# Mutational analysis of a nanobody designed against a DUF1573 domain-containing protein

The target was a DUF1573 domain-containing protein from a Chitinophagaceae bacterium.

Target sequence: MKRIVLVCSLFLLVQQLVAQTQVTVATDIDKLLSFTNADYDMGKIPSGKPLEYNVVIKNISKDTVVLKEVTAGCGCTTPKYRANEKIAPGKSTFITLGFNGGASGPFSKTAVISFTNGLNKPVQFKGVAVADSTAAKPVNSN

Starting nanobody (numbered sequentially, not by an antibody scheme): QVQLVESGGGLVQAGGSLRLSCAASGSDLSNNNMGWYRQAPGKQRELVAAILSDDDTIYADSVKGRFTLSRDNAKNTVYLQMNSLKPEDTAVYYCNVFDRHLYWGQGTQVTVSS

Predicted complex (target, then binder):
Amino acid sequence: MKRIVLVCSLFLLVQQLVAQTQVTVATDIDKLLSFTNADYDMGKIPSGKPLEYNVVIKNISKDTVVLKEVTAGCGCTTPKYRANEKIAPGKSTFITLGFNGGASGPFSKTAVISFTNGLNKPVQFKGVAVADSTAAKPVNSN
Amino acid sequence: QVQLVESGGGLVQAGGSLRLSCAASGSDLSNNNMGWYRQAPGKQRELVAAILSDDDTIYADSVKGRFTLSRDNAKNTVYLQMNSLKPEDTAVYYCNVFDRHLYWGQGTQVTVSS
């Protein structure tokens, strides 16, 4: 009798936790993985000129996490990564996000980094694409 | 501003060794992410090895156990020791650094003959 009541109460709590866990899982990923450049500002870039940057991922949890895939929100964004890369506790890795520069004016683009155990991290980059050749660009001291 | 110069490429017989250097100016390579990439003719540029800001290293599966990264912070230089070279290692090798943006060197040719 008490075990049946406890199971029903736990079932109701699990239903509420599933709704909160979907929100909490998105929030809790930052307690398991540390991200550098998850929200990246490219500044002013020349329209149509590709630019790349890295998102660094450190495993701050006690379990190995596997990088599964990176899904871009548009064809204008090219993720480069090593699928199925294992990230041991305390280890770091990175992905590269490339933007082809296909924008005019302000832009904001997204990608989702997917890991094992339903862990997903939305990342974004933004900037302002200008047609002028005087737009800021990565510096090569050539 | 940021300038990267690769050196140490050349022609070597299979089974041989080369040591590539990437010297930087305008960016402090200590605590920055650095990578070695290679591009064979008609192929996409691929990651060979990287050293991250926390000194963690990553190697492509094809080079694990043969290639070794090291860093000399006093010289602001990263090295790639390449041992047991194979003809499929033939490529132009590029280093990069991430210092708010990715900066690339101009590349050094490595040719491994049978």

All structures and changes in binding described here were predicted computationally, and none was measured experimentally.

## 1. L102S

The CDR3 mutation L102S gave a predicted loss in binding relative to the starting design, which remained the template. Leucine had rested against target E52, whereas the serine variant could not be placed reliably on the target. The small hydroxyl side chain probably offered too little surface to replace that packing.

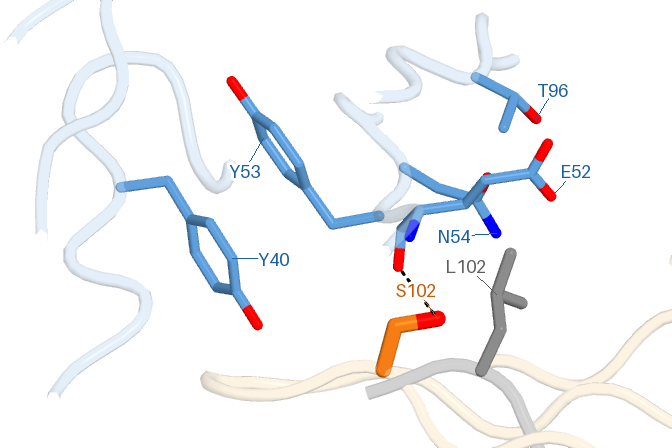
Close-up of L102S, with the old side chain in gray, the new one in orange, and target Y40, E52, Y53, N54 and T96 in blue. These views use one predicted model apiece and draw its polar contacts as dashes; some don't hold up in repeat predictions, and the text doesn't count them.

## 2. F98Q

A large predicted gain followed from F98Q in CDR3. Phenylalanine had lain against target N37, Y53 and N54. Glutamine kept the Y53 contact and formed hydrogen bonds to target Y40 and the backbone of N54. This partly polar site appeared to suit an amide, which can satisfy groups that a phenyl ring only covers. The variant became the template.

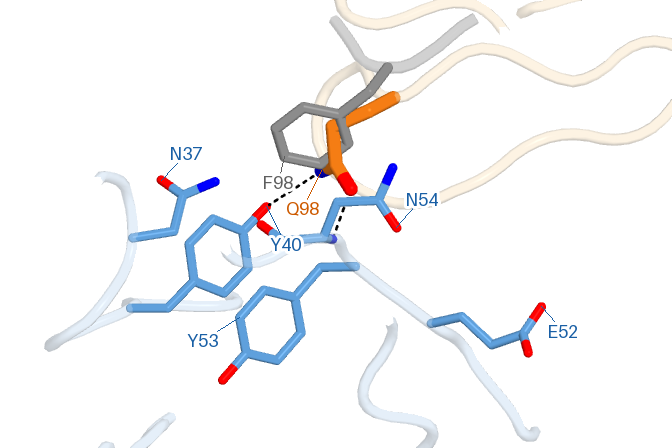
F98Q beside target N37, Y40, E52, Y53 and N54.

## 3. H101G

Replacing CDR3 residue H101 with glycine produced a predicted loss and was not carried forward. Histidine had packed against target L51. Glycine gave up that contact and made a backbone hydrogen bond to target Y40, which apparently did not compensate for the missing side chain. Greater loop flexibility may also have contributed.

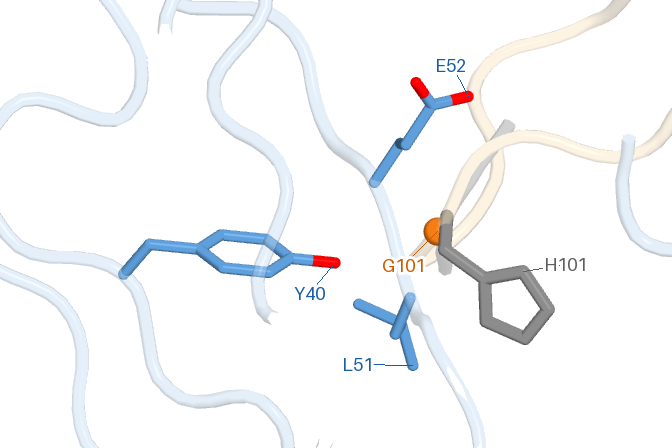
H101G with target Y40, L51 and E52.

## 4. D56P

In CDR2, D56P caused a large predicted loss, and the template was unchanged. Aspartate had contacted target K91 and S92, forming a salt bridge with the lysine and a hydrogen bond to the serine backbone. No dependable binding mode emerged with proline, which lacks the carboxylate and may also have distorted the loop.

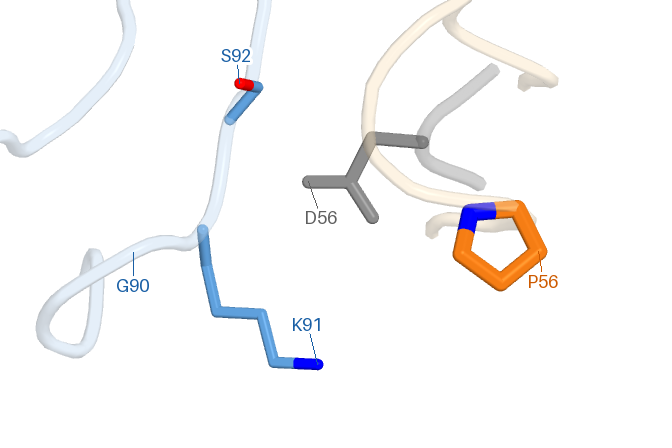
D56P next to target G90, K91 and S92.

## 5. D56K

The charge reversal D56K led to a large predicted loss and was discarded. The modelled complex was too uncertain to assign new contacts. Lysine would, however, replace the salt bridge to target K91 with a pair of like charges, and would probably also forfeit the hydrogen bond to the target S92 backbone.

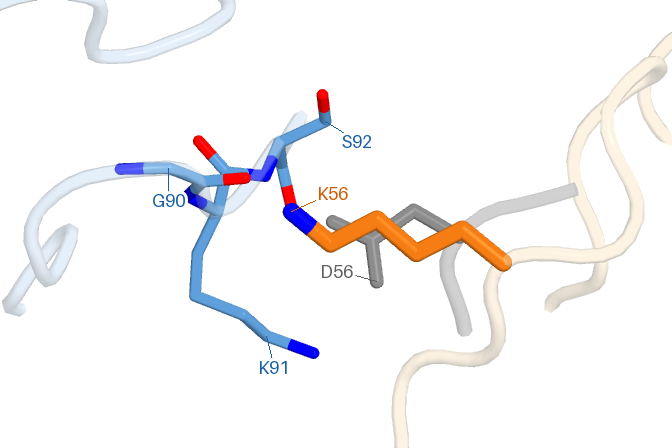
D56K superimposed on the template's pose, with target G90, K91 and S92.

## 6. D56Q and L102F

Combining D56Q with L102F resulted in a large predicted loss, and neither mutation was kept. In the template, binder L102 touched target E52 and N54, and its backbone was hydrogen-bonded to that of E52. The variant had no well-defined position on the target. Glutamine removed the charge that paired with target K91, and phenylalanine may have fitted poorly in place of leucine, but these effects could not be separated.

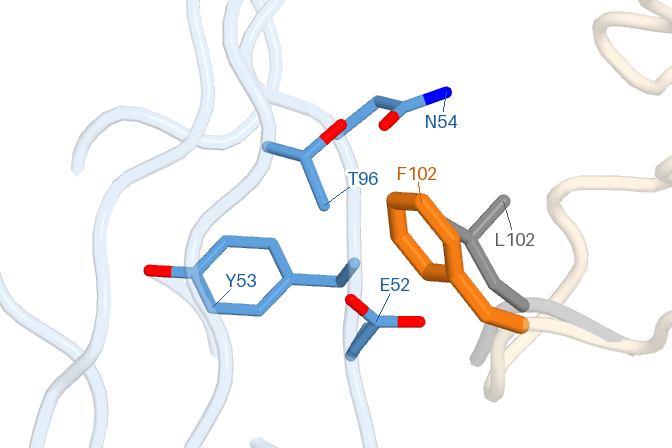
L102F overlaid on the template's pose, with target E52, Y53, N54 and T96.

## 7. I58L

The CDR2 mutation I58L yielded a predicted gain. Both isomers packed against target T93 and F94, so the contacts did not explain the difference. Leucine branches farther from the backbone and may have settled more comfortably against this surface. The template now carried I58L and F98Q.

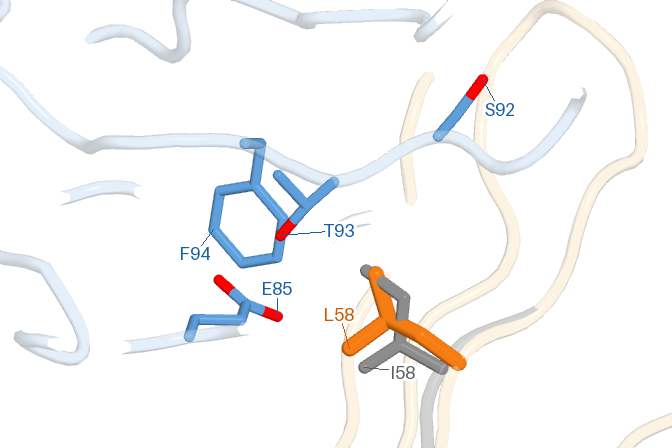
I58L near target E85, S92, T93 and F94.

## 8. D56E and L58Y

The variant carrying D56E and L58Y showed a large predicted loss and was set aside. Its placement was unreliable, leaving the fate of the contacts with target K91 through F94 unknown. Glutamate preserved the charge, but its extra length may have misaligned the carboxylate with target K91 and S92. Alternatively, tyrosine may have been too bulky beside target T93 and F94.

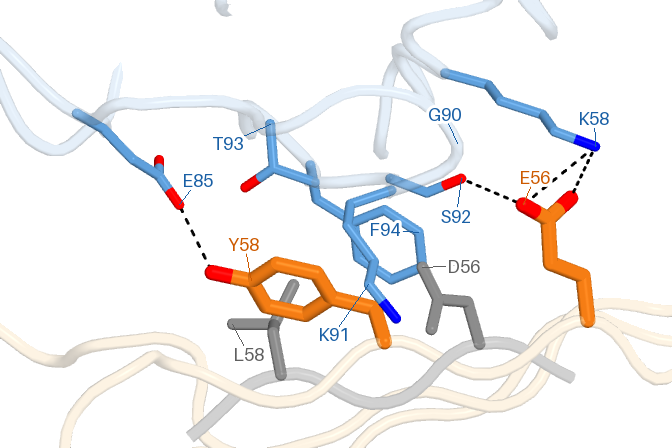
D56E and L58Y with target K58, E85 and the segment from G90 to F94.

## 9. L102H

L102H brought a predicted loss, so the template retained leucine. Histidine still touched target E52 and formed a hydrogen bond to it, but the backbone pairing with E52 and the packing against target N54 were gone.

Elsewhere, binder Q98 lost its hydrogen bonds to target Y40 and the N54 backbone, and the backbone of binder R100 lost its bond to Y40. In exchange, Q98 made a different hydrogen bond to N54, and binder L52 reached target V56. The new polar contact thus seemed to come at the expense of the wider CDR3 network.

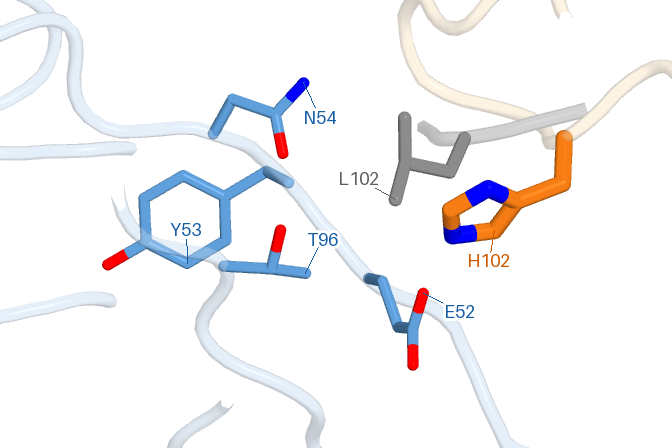
L102H beside target E52, Y53, N54 and T96.

## 10. L58T and Q98S

A large predicted loss accompanied L58T with Q98S, and the template stood. No trustworthy complex was obtained. Threonine offered less nonpolar surface than leucine for target T93 and F94, while serine was probably too short to reproduce the hydrogen bonds from glutamine to target Y40 and N54. Either mutation, or both, could have been responsible.

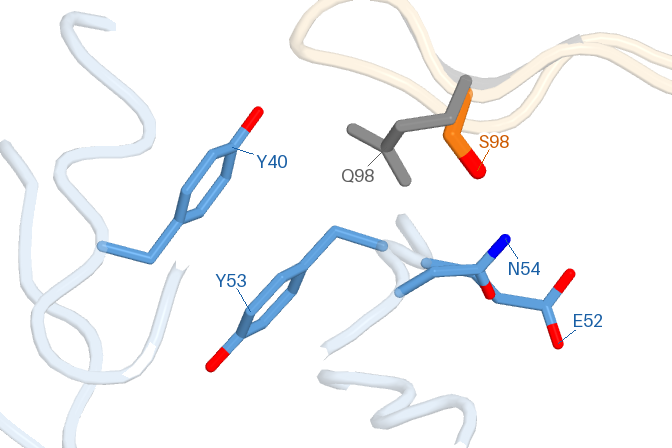
Q98S placed on the template's pose, with target Y40, E52, Y53 and N54.

## 11. N33V and L102R

Pairing N33V in CDR1 with L102R gave a large predicted loss, and both were dropped. Binder N33 had only grazed target N54 and V56, whereas L102 had engaged target E52 and N54 more closely. Although arginine could in principle pair with E52, the variant found no convincing binding mode. Disruption at position 102 was a plausible cause, but an effect of valine could not be excluded.

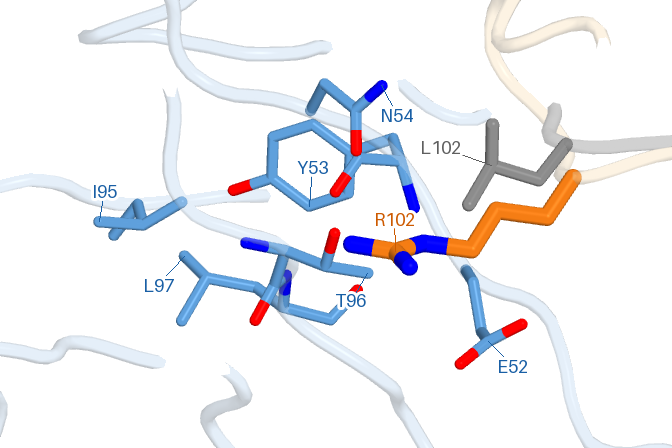
L102R superimposed on the template's pose, with target E52 to N54 and I95 to L97.

## 12. Q98F

The reversion Q98F produced a large predicted loss, and glutamine was retained. The ring lay against target Y40, Y53 and N54 but could not make the hydrogen bonds to Y40 and the N54 backbone. The result mirrored variant 2, now with leucine at binder position 58, and supported the inference that packing alone served this site less well.

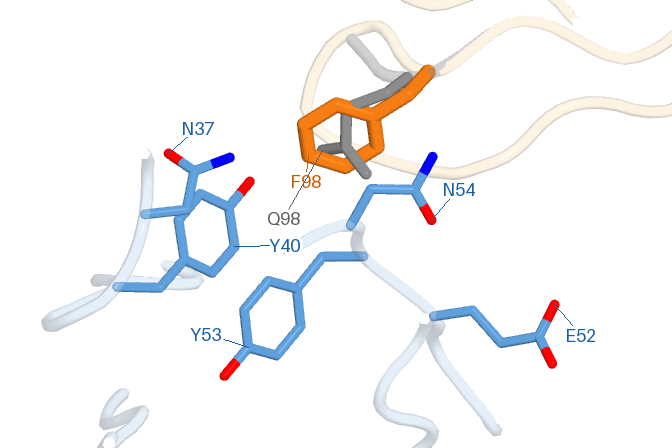
Q98F among target N37, Y40, E52, Y53 and N54.

## 13. H101I and L102E

Together, H101I and L102E caused a large predicted loss and left the template unchanged. Binder H101 had contacted target M42 and L51, with L102 lying against target E52 and N54. The variant's contacts could not be assigned with confidence. Repulsion between the new glutamate and target E52 was a reasonable explanation, although neither mutation was tested alone.

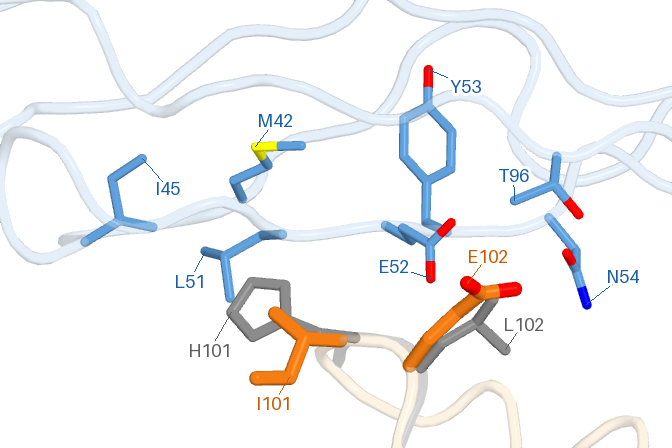
H101I and L102E overlaid on the template's pose, with target M42, I45, L51 to N54 and T96.

## 14. L102P

With L102P, the predicted loss was large, and the mutation was not adopted. The nanobody's orientation on the target became uncertain. Proline lacks an amide hydrogen and constrains the main chain, so it may have prevented backbone pairing with target E52 as well as altering the packing against E52 and N54.

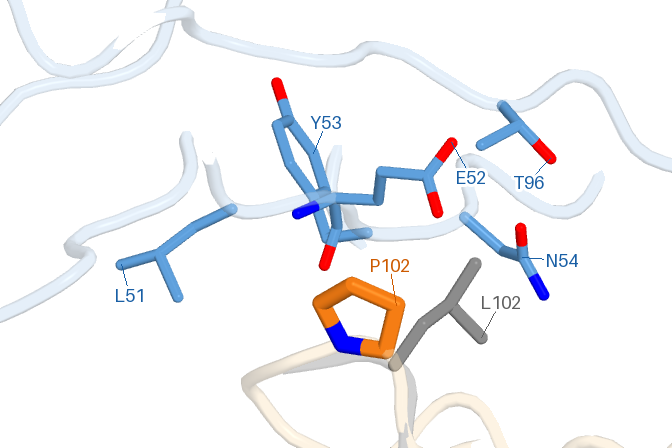
L102P placed on the template's pose, with target L51 to N54 and T96.

## 15. Q98N

Shortening binder Q98 to asparagine resulted in a large predicted loss, and the template kept glutamine. Asparagine preserved the hydrogen bond to the target N54 backbone and packed against that residue, but it neither bonded to target Y40 nor contacted Y53. An amide alone therefore seemed insufficient without the reach provided by the extra methylene of glutamine.

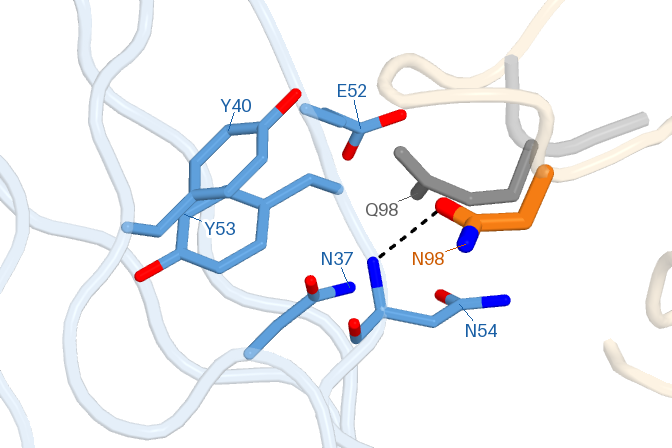
Q98N with target N37, Y40, E52, Y53 and N54.

## 16. L52F and H101I

L52F in CDR2, combined with H101I, gave a predicted gain, and both were carried forward. Phenylalanine maintained the contacts of leucine with target S92, T93 and F94 and extended to V56. Isoleucine stayed against target L51 but lacked the histidine's contact with M42, which binder R100 now touched.

In addition, binder D54 exchanged a hydrogen bond to target S92 for a salt bridge with target K58. Binder L102 gained contact with target Y53, and binder D56 no longer packed against S92. Better nonpolar coverage may have underlain the gain, but it could not be credited to either mutation alone.

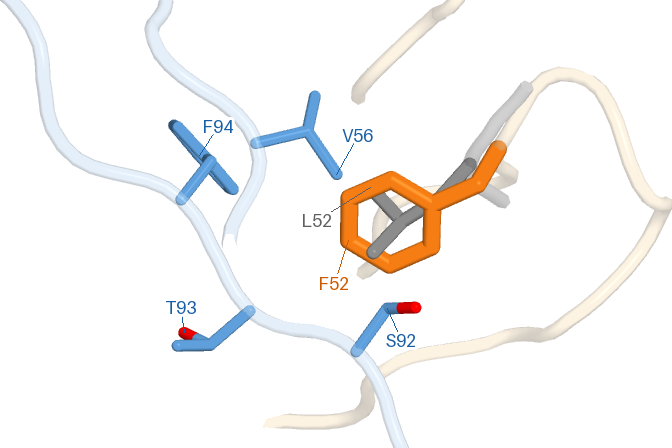
L52F beside target V56, S92, T93 and F94.

## Best design and preferences of the target

Variant 16, carrying L52F, I58L, F98Q and H101I, was the best overall. It showed a large predicted gain over the starting design, and its interface was modelled with confidence.

Final sequence: QVQLVESGGGLVQAGGSLRLSCAASGSDLSNNNMGWYRQAPGKQRELVAAIFSDDDTLYADSVKGRFTLSRDNAKNTVYLQMNSLKPEDTAVYYCNVQDRILYWGQGTQVTVSS

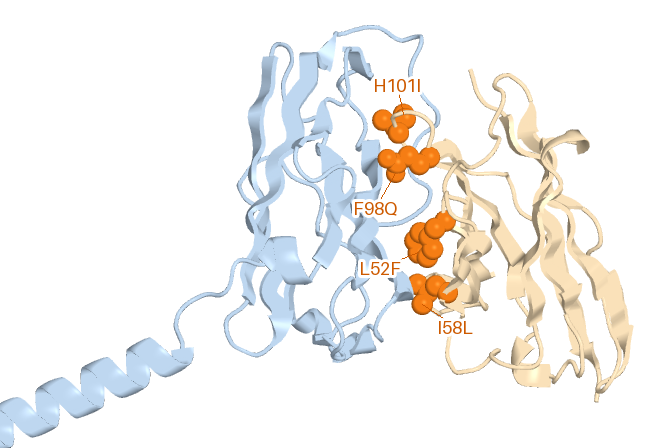
The whole final complex, with the target in pale blue, the nanobody in pale orange and the side chains that differ from the start as orange spheres.

In CDR3, the predictions favored glutamine at position 98 over both phenylalanine and the shorter asparagine. In the final model it packed against target Y53 and N54 and bonded to the N54 backbone, although its earlier bond to Y40 was not evident. Binder R100 engaged target Y40, D41 and M42. Position 101 appeared to need a side chain able to cover target L51, as histidine and isoleucine did. Leucine was preferred at 102, where it lay along target E52 to N54 and paired with the E52 backbone.

In CDR2, the predictions favored aspartate at 56, facing target K91 and the S92 backbone, and leucine over isoleucine at 58, against target T93 and F94. Phenylalanine at 52, tested only alongside H101I, joined L58 and framework L47 around target F94. Binder D54 and the backbone of T57 added polar contacts with target K58 and K91, respectively.

The predictions argued against proline or lysine at 56, glycine at 101, and serine, histidine or proline at 102. The evidence against glutamine or glutamate at 56, tyrosine or threonine at 58, serine at 98, valine at 33, and phenylalanine or charged residues at 102 was weaker because it came only from double mutants. Overall, the models favored a binder that combined nonpolar packing around target F94 and L51 with a short acidic side chain at target K91 and hydrogen bonds to the backbone of target E52 and N54.